# Designing an antibody Fv against an ArsR family regulator

How does a binder grip a surface that is rich in arginine but also carries acidic and aromatic side chains? Arginine offers a charged tip for pairing and a flat face for stacking, and burying any charge costs hydration that the interface must repay. This is the problem posed by our site on an ArsR family transcriptional regulator from Halobacteria.

Target sequence, possibly a single domain: MSTSETVTSDTSPESGWEPVRELPPSAKLVAKVLEYNGSLTQSQLAEETLLPPRTVRYALSRLEEVGVVESRFSFADARKRIYSLTIE

Starting Fv: VH: QVQLKQSGAELMKPGASVKISCKATGYTFTNYYMEWVKQRPGHGLEWIGEIYPRLGLTNYNEKFKGKATLTADTSSNTAYMQLSSLTSEDSAVYYCAREGDDYDSPSDGDDFLFWGQGTSVTVSS VL: DIQLTQSPASLSASVGETVTITCRASGNINGYLAWYQQKQGKSPQLLVYNANFLADGVPSRFSGSGSGTQYSLKINSLQPEDFGNYYCQHYKAPPLTFGGGTKLELK

The predicted pose of the binder on its target:
Amino acid sequence: MSTSETVTSDTSPESGWEPVRELPPSAKLVAKVLEYNGSLTQSQLAEETLLPPRTVRYALSRLEEVGVVESRFSFADARKRIYSLTIE
Amino acid sequence: QVQLKQSGAELMKPGASVKISCKATGYTFTNYYMEWVKQRPGHGLEWIGEIYPRLGLTNYNEKFKGKATLTADTSSNTAYMQLSSLTSEDSAVYYCAREGDDYDSPSDGDDFLFWGQGTSVTVSS
Amino acid sequence: DIQLTQSPASLSASVGETVTITCRASGNINGYLAWYQQKQGKSPQLLVYNANFLADGVPSRFSGSGSGTQYSLKINSLQPEDFGNYYCQHYKAPPLTFGGGTKLELK
């Protein structure tokens, strides 16, 4: 089972992920970091991606436009947005 | 305390260039975008552009490409804006501003939280 | 590029009145909007960020609201120090454009 690339069951490229395919590398990186971490603030995303803060803001804007990312206000600090994927 | 201190007023002739400084104190200069804004009487506030001092990364309003050049000197914690080929349309007050962050302010770091005092540039006719 | 249309351009009101200023974006800015106050001869000061959160030290008579493309700033029970100019600005992505401004004058 293990060693074969056939195990990679890309049986269903996520249809929710399809809009990300054509986005800039920074947006792809932000999306993947969110997939790994679940949800993060904008400052945490800048820290995790090592991207400049405005680059993170722009990447999030692009991901929000295509419906892949959403935000909510943090329970711990209702003034801060927390970002997460809307897709699997 | 965050402070942005801008250079003094400038009286300039058409065709000249001017360089306005914005000295930052009270925070880590390289960690935040510095924003630049133009204000002419009757024209409100116009965003010129921004610079990320750590990388020298800039974004410009298309209207100001070729007019404004943004630089930063990380050794002196000073941002600069040069305006070239001055005309009467360039007569205005120019501000630098720093974005907020979620360590000093609850914002996401995208609003213009701290502003310099403004630098008046007058281009004679 | 996203443009912001601010209305009214000017407004006369009396102390104690409640006023509302609106800001309409040409595209969805998803709450990435700030409001600034500028008094004559002074730098702008942040009032509201993320559409509806007050900056530190801003009186609670100010409130922001809105989503998508429609936003407003409400000032309850105007005080003498509230007269001046007000600007909205979006920061969804560069260029970070401002609205045209609203001059709030004592009637």

Every structure here is computed, and every gain, loss or tie is an estimate rather than a measurement. Numbering runs sequentially along each chain.

The target presents R54, R57, Y58, E64 and E65 on helices, F73, R81 and Y83 on strands, and R79 and K80 on a loop. In the starting model, heavy-chain acids surround target R54, while the light chain covers the region around target E64 and R81. Each mutant is compared with the working design, meaning the best so far.

## 1. Heavy-chain D108Y

The D108Y mutant is predicted to bind worse, and is dropped. In CDR-H3, the aspartate forms a salt bridge with target R81 and a backbone hydrogen bond with target Q42. Tyrosine holds no lasting contact, and a new hydrogen bond from heavy-chain D104 to target T41 apparently does not compensate.

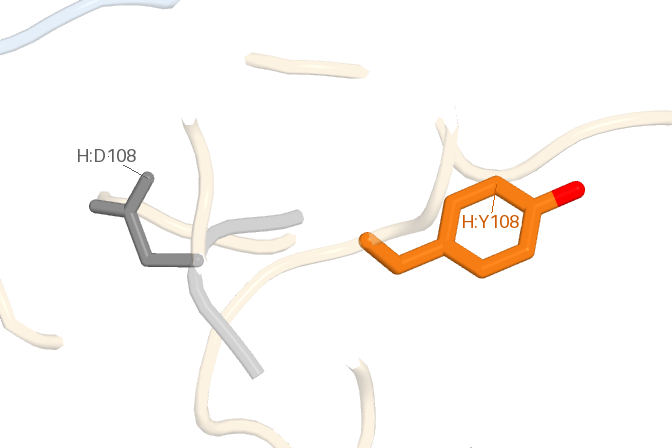
Heavy-chain D108Y, with the old binder overlaid on the new pose and no target residue near enough to draw; in close-ups, old side chains are gray, new ones orange and target residues blue. Dashes in these pictures mark polar contacts in a single prediction; the text goes by what most predictions agree on, which may be fewer bonds.

## 2. Light-chain N30F

In this model, N30F leaves binding about the same, so it is not adopted. This CDR-L1 position trades a hydrogen bond to target E64 for ring packing against the same residue, and keeps its backbone hydrogen bond to target R81. The exchange seems roughly even.

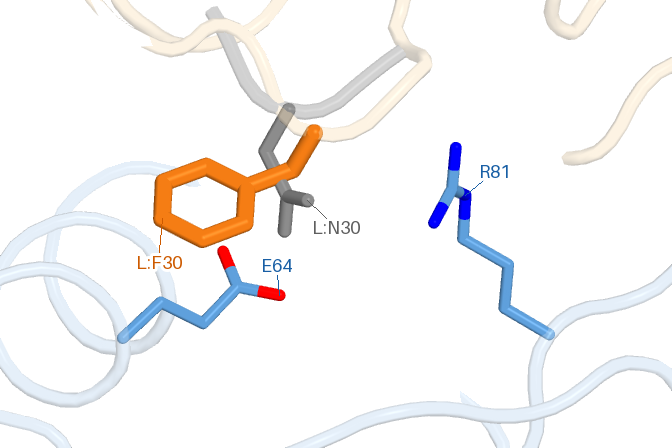
Light-chain N30F with target E64 and R81.

## 3. Heavy-chain Y33D

With Y33D, the Fv is expected to bind far more loosely. The CDR-H1 tyrosine lies against target R54, and the mutant cannot be placed reliably. An acid might seem a natural partner for arginine, but several already surround this one. The ring probably supplies packing that another charge cannot.

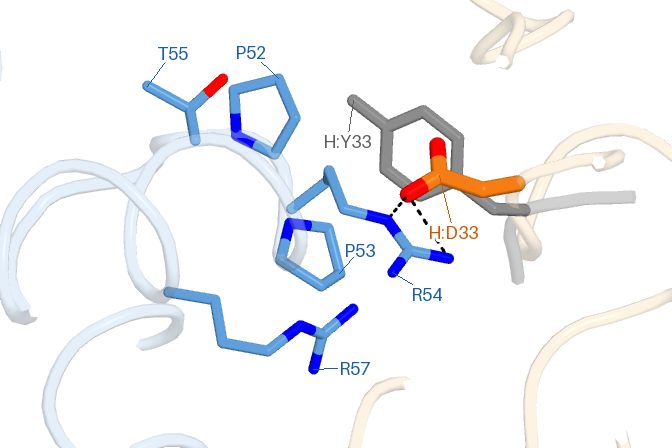
Heavy-chain Y33D with target P52, P53, R54, T55 and R57.

## 4. Heavy-chain P106F/D108P and light-chain Y91N

For P106F/D108P/Y91N, the computed verdict is little change, and the working design stays. Heavy-chain F106 meets target R79 as the proline did, while P108 gives up the aspartate's contacts. Light-chain position 91 remains peripheral. The salt bridge from position 108 thus appears dispensable in this combination, though compensating effects may be hidden.

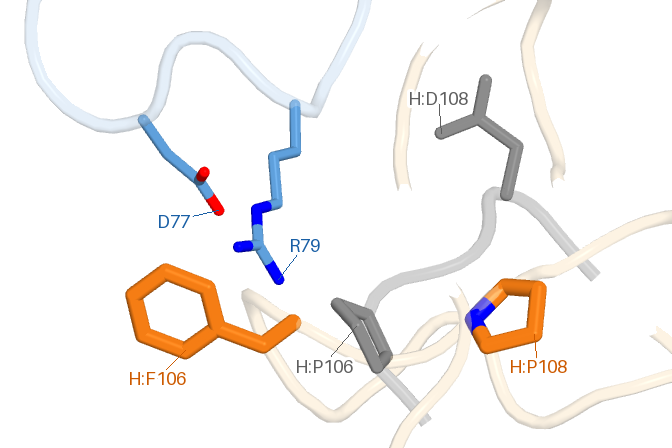
Heavy-chain P106F/D108P with target D77 and R79, the old binder overlaid on the new pose.

## 5. Light-chain F53T

Where F53T is made, predicted affinity is roughly preserved, and the edit is set aside. The CDR-L2 phenylalanine rests against target F73, A78 and R79, contacts that threonine loses. The pose shifts, and heavy-chain Y33 gains a hydrogen bond to target T55. Such rearrangement may offset the loss.

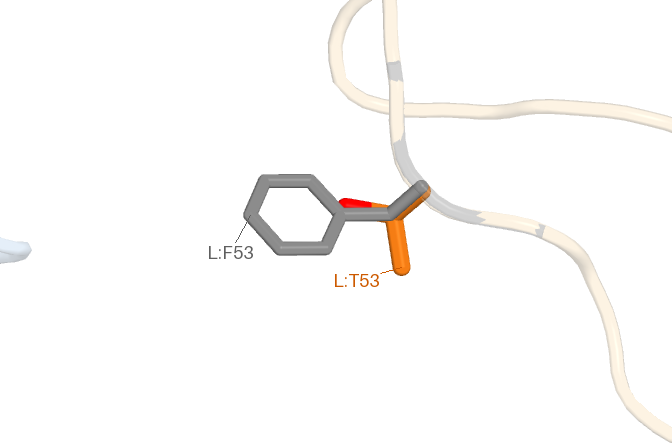
Light-chain F53T, with the old binder overlaid on the new pose and no target residue within drawing range.

## 6. Heavy-chain Y33L/Y52F and light-chain F53G

The Y33L/Y52F/F53G mutant is modelled as a far worse binder. No dependable pose emerges after altering the rings that cover target R54, P52 and P53, and the patch around F73. Losing heavy-chain Y33 is a plausible cause, given mutant 3, but the edits are not separated.

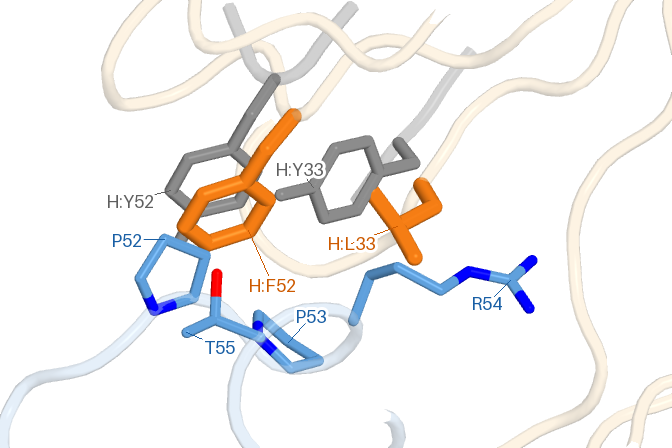
Heavy-chain Y33L/Y52F with target P52, P53, R54 and T55.

## 7. Heavy-chain Y103I and light-chain Y49I/A93V

In the model, Y103I/Y49I/A93V leaves the Fv worse at binding. Light-chain I49, in the framework, and V93, in CDR-L3, turn glancing contacts into packing against target R79 and Y58, respectively. Heavy-chain position 103 holds no stable contact before or after. The contacts do not explain the decline.

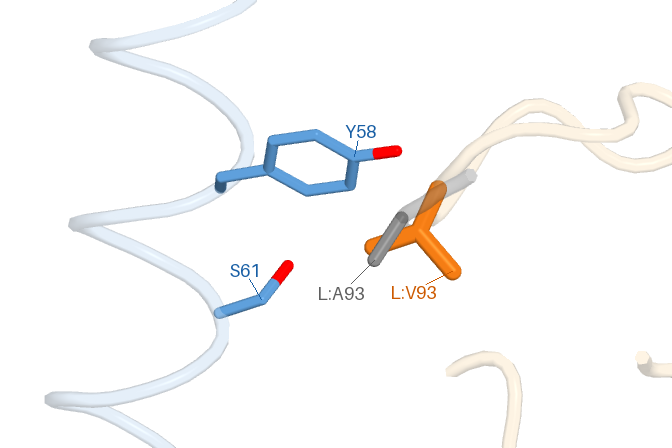
Light-chain A93V with target Y58 and S61.

## 8. Light-chain N30Q

With N30Q, the Fv is predicted to bind much like the working design, which stays. The longer amide lies against target R81 but loses the hydrogen bonds to E64 and R81. The pose shifts, exchanging several heavy-chain contacts. As in mutant 2, the asparagine seems replaceable.

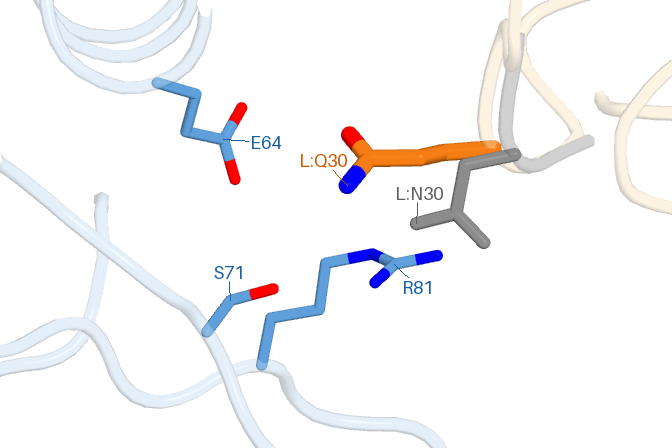
Light-chain N30Q with target E64, S71 and R81, the old binder overlaid on the new pose.

## 9. Light-chain Y32D

For Y32D, the prediction is greatly weakened binding. This CDR-L1 tyrosine hydrogen-bonds to target R57, E64 and Y83, while its ring nestles against R57, E64 and R81. With aspartate, the complex becomes uncertain. The short acid presumably cannot span these partners, and may also repel target E64.

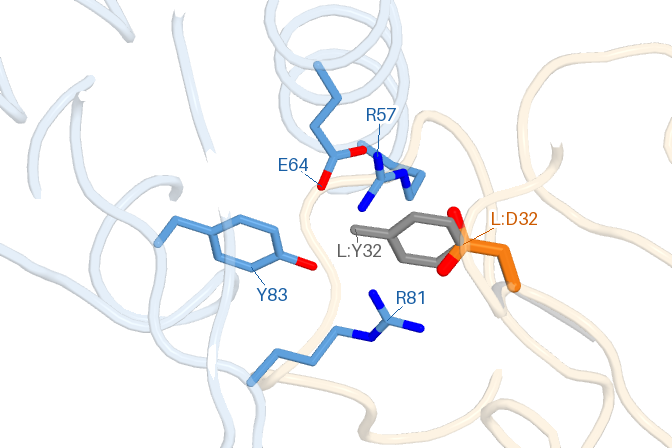
Light-chain Y32D, overlaid on the earlier pose, with target R57, E64, R81 and Y83.

## 10. Light-chain Y32S

When Y32S is made, computed affinity falls steeply, again without a trustworthy pose. Serine is uncharged and retains a hydroxyl, so repulsion cannot explain both results at this position. Loss of the tyrosine's ring and reach is the likelier common cause.

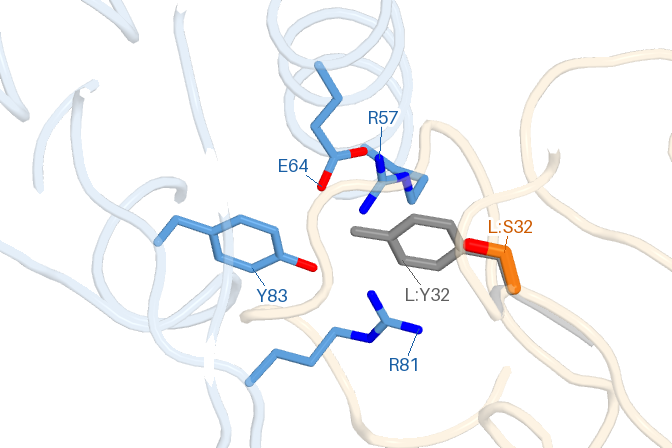
Light-chain Y32S, overlaid on the earlier pose, with target R57, E64, R81 and Y83.

## 11. Heavy-chain Y33A

The Y33A mutant is expected to bind far worse, and is discarded. Alanine removes the ring beside target R54 without adding charge, yet this complex is as uncertain as the one with aspartate. Together they suggest that the tyrosine itself matters.

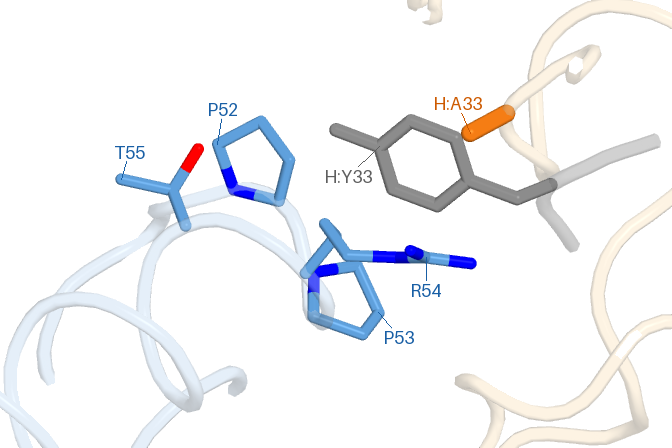
Heavy-chain Y33A with target P52, P53, R54 and T55.

## 12. Heavy-chain Y52A and light-chain F53M/L96Y

In this model, Y52A/F53M/L96Y leaves binding much poorer, with no reliable placement. The edits remove the heavy-chain ring over target P52 and P53, replace the light-chain ring beside target F73, and add bulk near target R54. Lost packing or crowding could be responsible, but neither is tested alone.

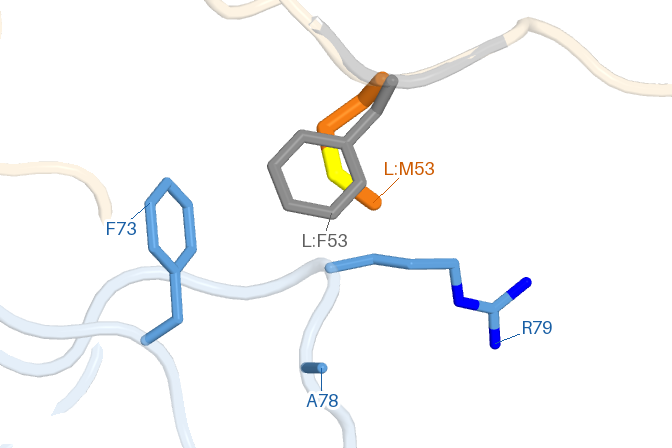
Light-chain F53M, overlaid on the earlier pose, with target F73, A78 and R79.

## 13. Heavy-chain E35Y/P106D and light-chain Y32M

With E35Y/P106D/Y32M, the Fv is predicted to hold the target far more loosely. The edits remove a salt bridge partner of target R54, the proline against target R79, and the tyrosine beside target E64. No convincing pose results. Replacing light-chain Y32 could suffice, judging from mutants 9 and 10, so we learn little about the other edits.

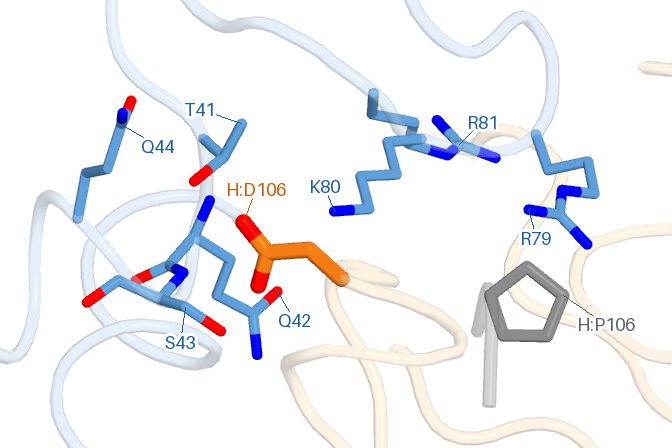
Heavy-chain P106D, overlaid on the earlier pose, with target T41, Q42, S43, Q44, R79, K80 and R81.

## 14. Heavy-chain D110V and light-chain N30F/P95S

For D110V/N30F/P95S, the computed verdict is improved binding, and all three edits enter the working design. Heavy-chain V110 still packs against target R57 but surrenders the salt bridge to R54 and the hydrogen bond to Q42. Light-chain F30 covers target E64 and E65, while position 95 stays out of contact. Elsewhere, light-chain N50 gains packing with target F73 and a hydrogen bond to R81.

Target R54 may already have enough acidic partners, making one more costly to bury. That is only an inference: N30F alone is neutral, and neither of the other edits is isolated.

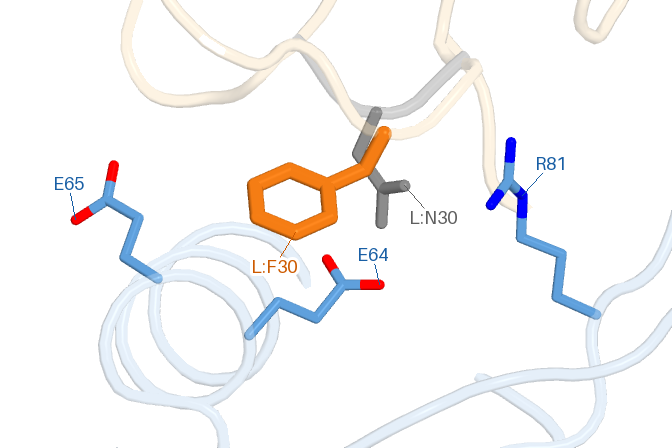
Light-chain N30F with target E64, E65 and R81.

## 15. Light-chain G31S

Where G31S is made, predicted affinity climbs, and the edit is carried forward. Glycine and serine make the same backbone hydrogen bond to target R81, and light-chain A93 loses its packing with target Y58. These contacts do not account for the gain. Serine might steady CDR-L1 by restricting its backbone.

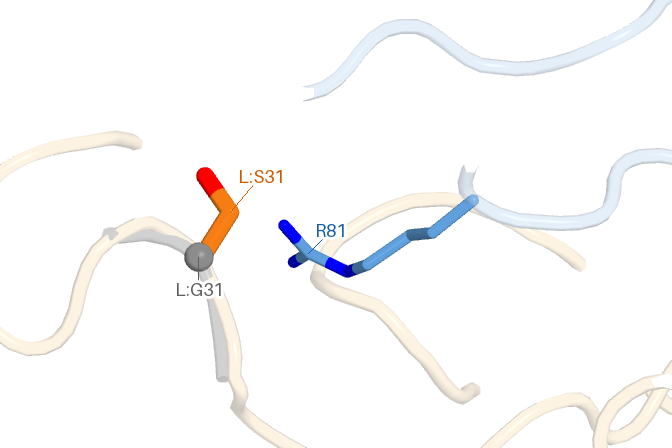
Light-chain G31S with target R81.

## 16. Heavy-chain Y103K

The Y103K mutant is modelled as a better binder, and becomes the working design. The CDR-H3 tyrosine has come to rest against target S43, whereas lysine only brushes target D77. Heavy-chain D108 now hydrogen-bonds to both the side chain and backbone of target S43, and light-chain A93 regains target Y58. The benefit may be indirect, with lysine letting this acidic loop settle differently.

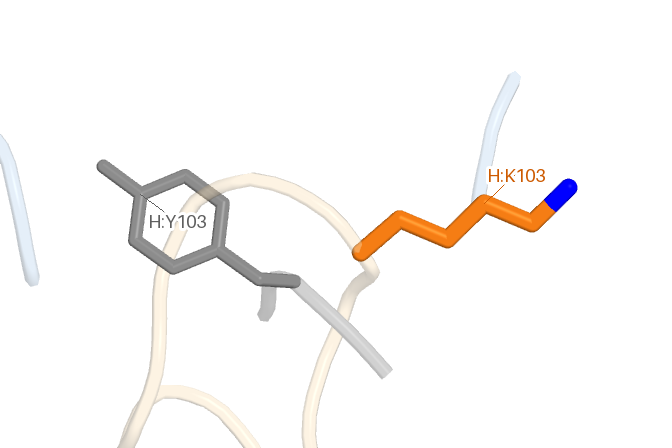
Heavy-chain Y103K, with the old binder overlaid on the new pose and no target residue near enough to show.

## 17. Heavy-chain F29S

In the model, F29S leaves binding essentially unchanged, and it is not kept. Neither side chain at this CDR-H1 position engages the target. Such a phenylalanine commonly supports the loop from within, so this tie says little about folding stability.

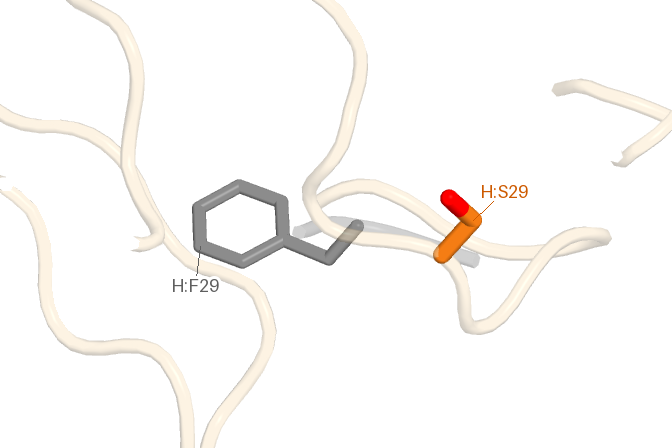
Heavy-chain F29S, with no target residue close enough to draw.

## 18. Heavy-chain T58I

With T58I, the Fv is expected to bind about as tightly as the working design, which is retained. This CDR-H2 position has no persistent target contact with either side chain. Light-chain F30 loses its packing with target E65, at no evident cost.

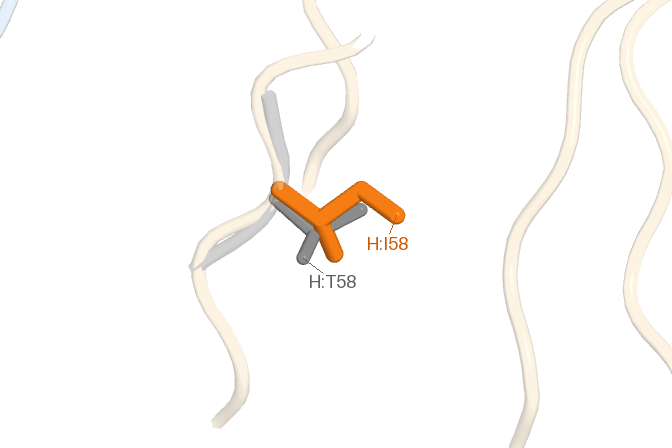
Heavy-chain T58I, with no target residue within drawing range.

## The resulting design

The best design overall is mutant 16, carrying heavy-chain Y103K/D110V and light-chain N30F/G31S/P95S. It is predicted to bind far better than the starting Fv, through a confidently modelled interface.

Final Fv: VH: QVQLKQSGAELMKPGASVKISCKATGYTFTNYYMEWVKQRPGHGLEWIGEIYPRLGLTNYNEKFKGKATLTADTSSNTAYMQLSSLTSEDSAVYYCAREGDDKDSPSDGVDFLFWGQGTSVTVSS VL: DIQLTQSPASLSASVGETVTITCRASGNIFSYLAWYQQKQGKSPQLLVYNANFLADGVPSRFSGSGSGTQYSLKINSLQPEDFGNYYCQHYKAPSLTFGGGTKLELK

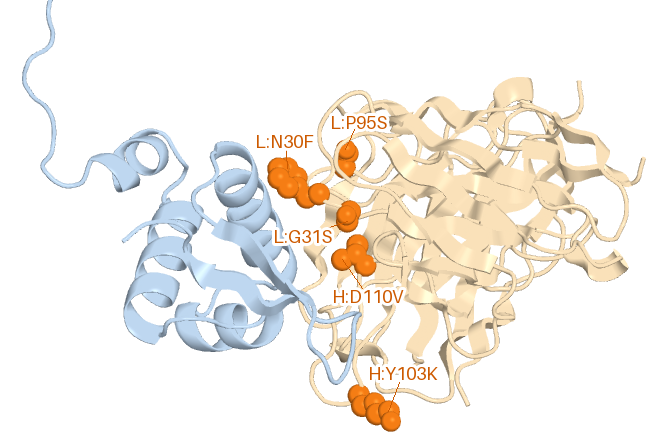
The whole final complex, with the target pale blue, the binder pale orange and side chains that differ from the start as orange spheres.

## What this target wants from a binder

The predictions favor two tyrosine anchors. Heavy-chain Y33 packs against target P53 and R54, with heavy-chain E35, E50 and E99 pairing with that arginine. Light-chain Y32 packs against target E64 and R81 and hydrogen-bonds to E64 and Y83.

Around these anchors, the favored design places nonpolar surface from heavy-chain Y52 and L57 over the target's prolines, heavy-chain V110 against target R57, and light-chain F30 over target E64 and E65. Its polar contacts include heavy-chain D108 with target S43, heavy-chain D111 with target R79, and light-chain K92 with target E65. Many of these assignments are not tested singly. Single edits do support serine at light-chain 31 and lysine at heavy-chain 103, probably through effects on their loops.

The predictions argue against replacing either anchor with a small or acidic residue, and against tyrosine at heavy-chain 108. They also caution against answering every arginine with another acid, or assuming that added hydrophobic contact will help.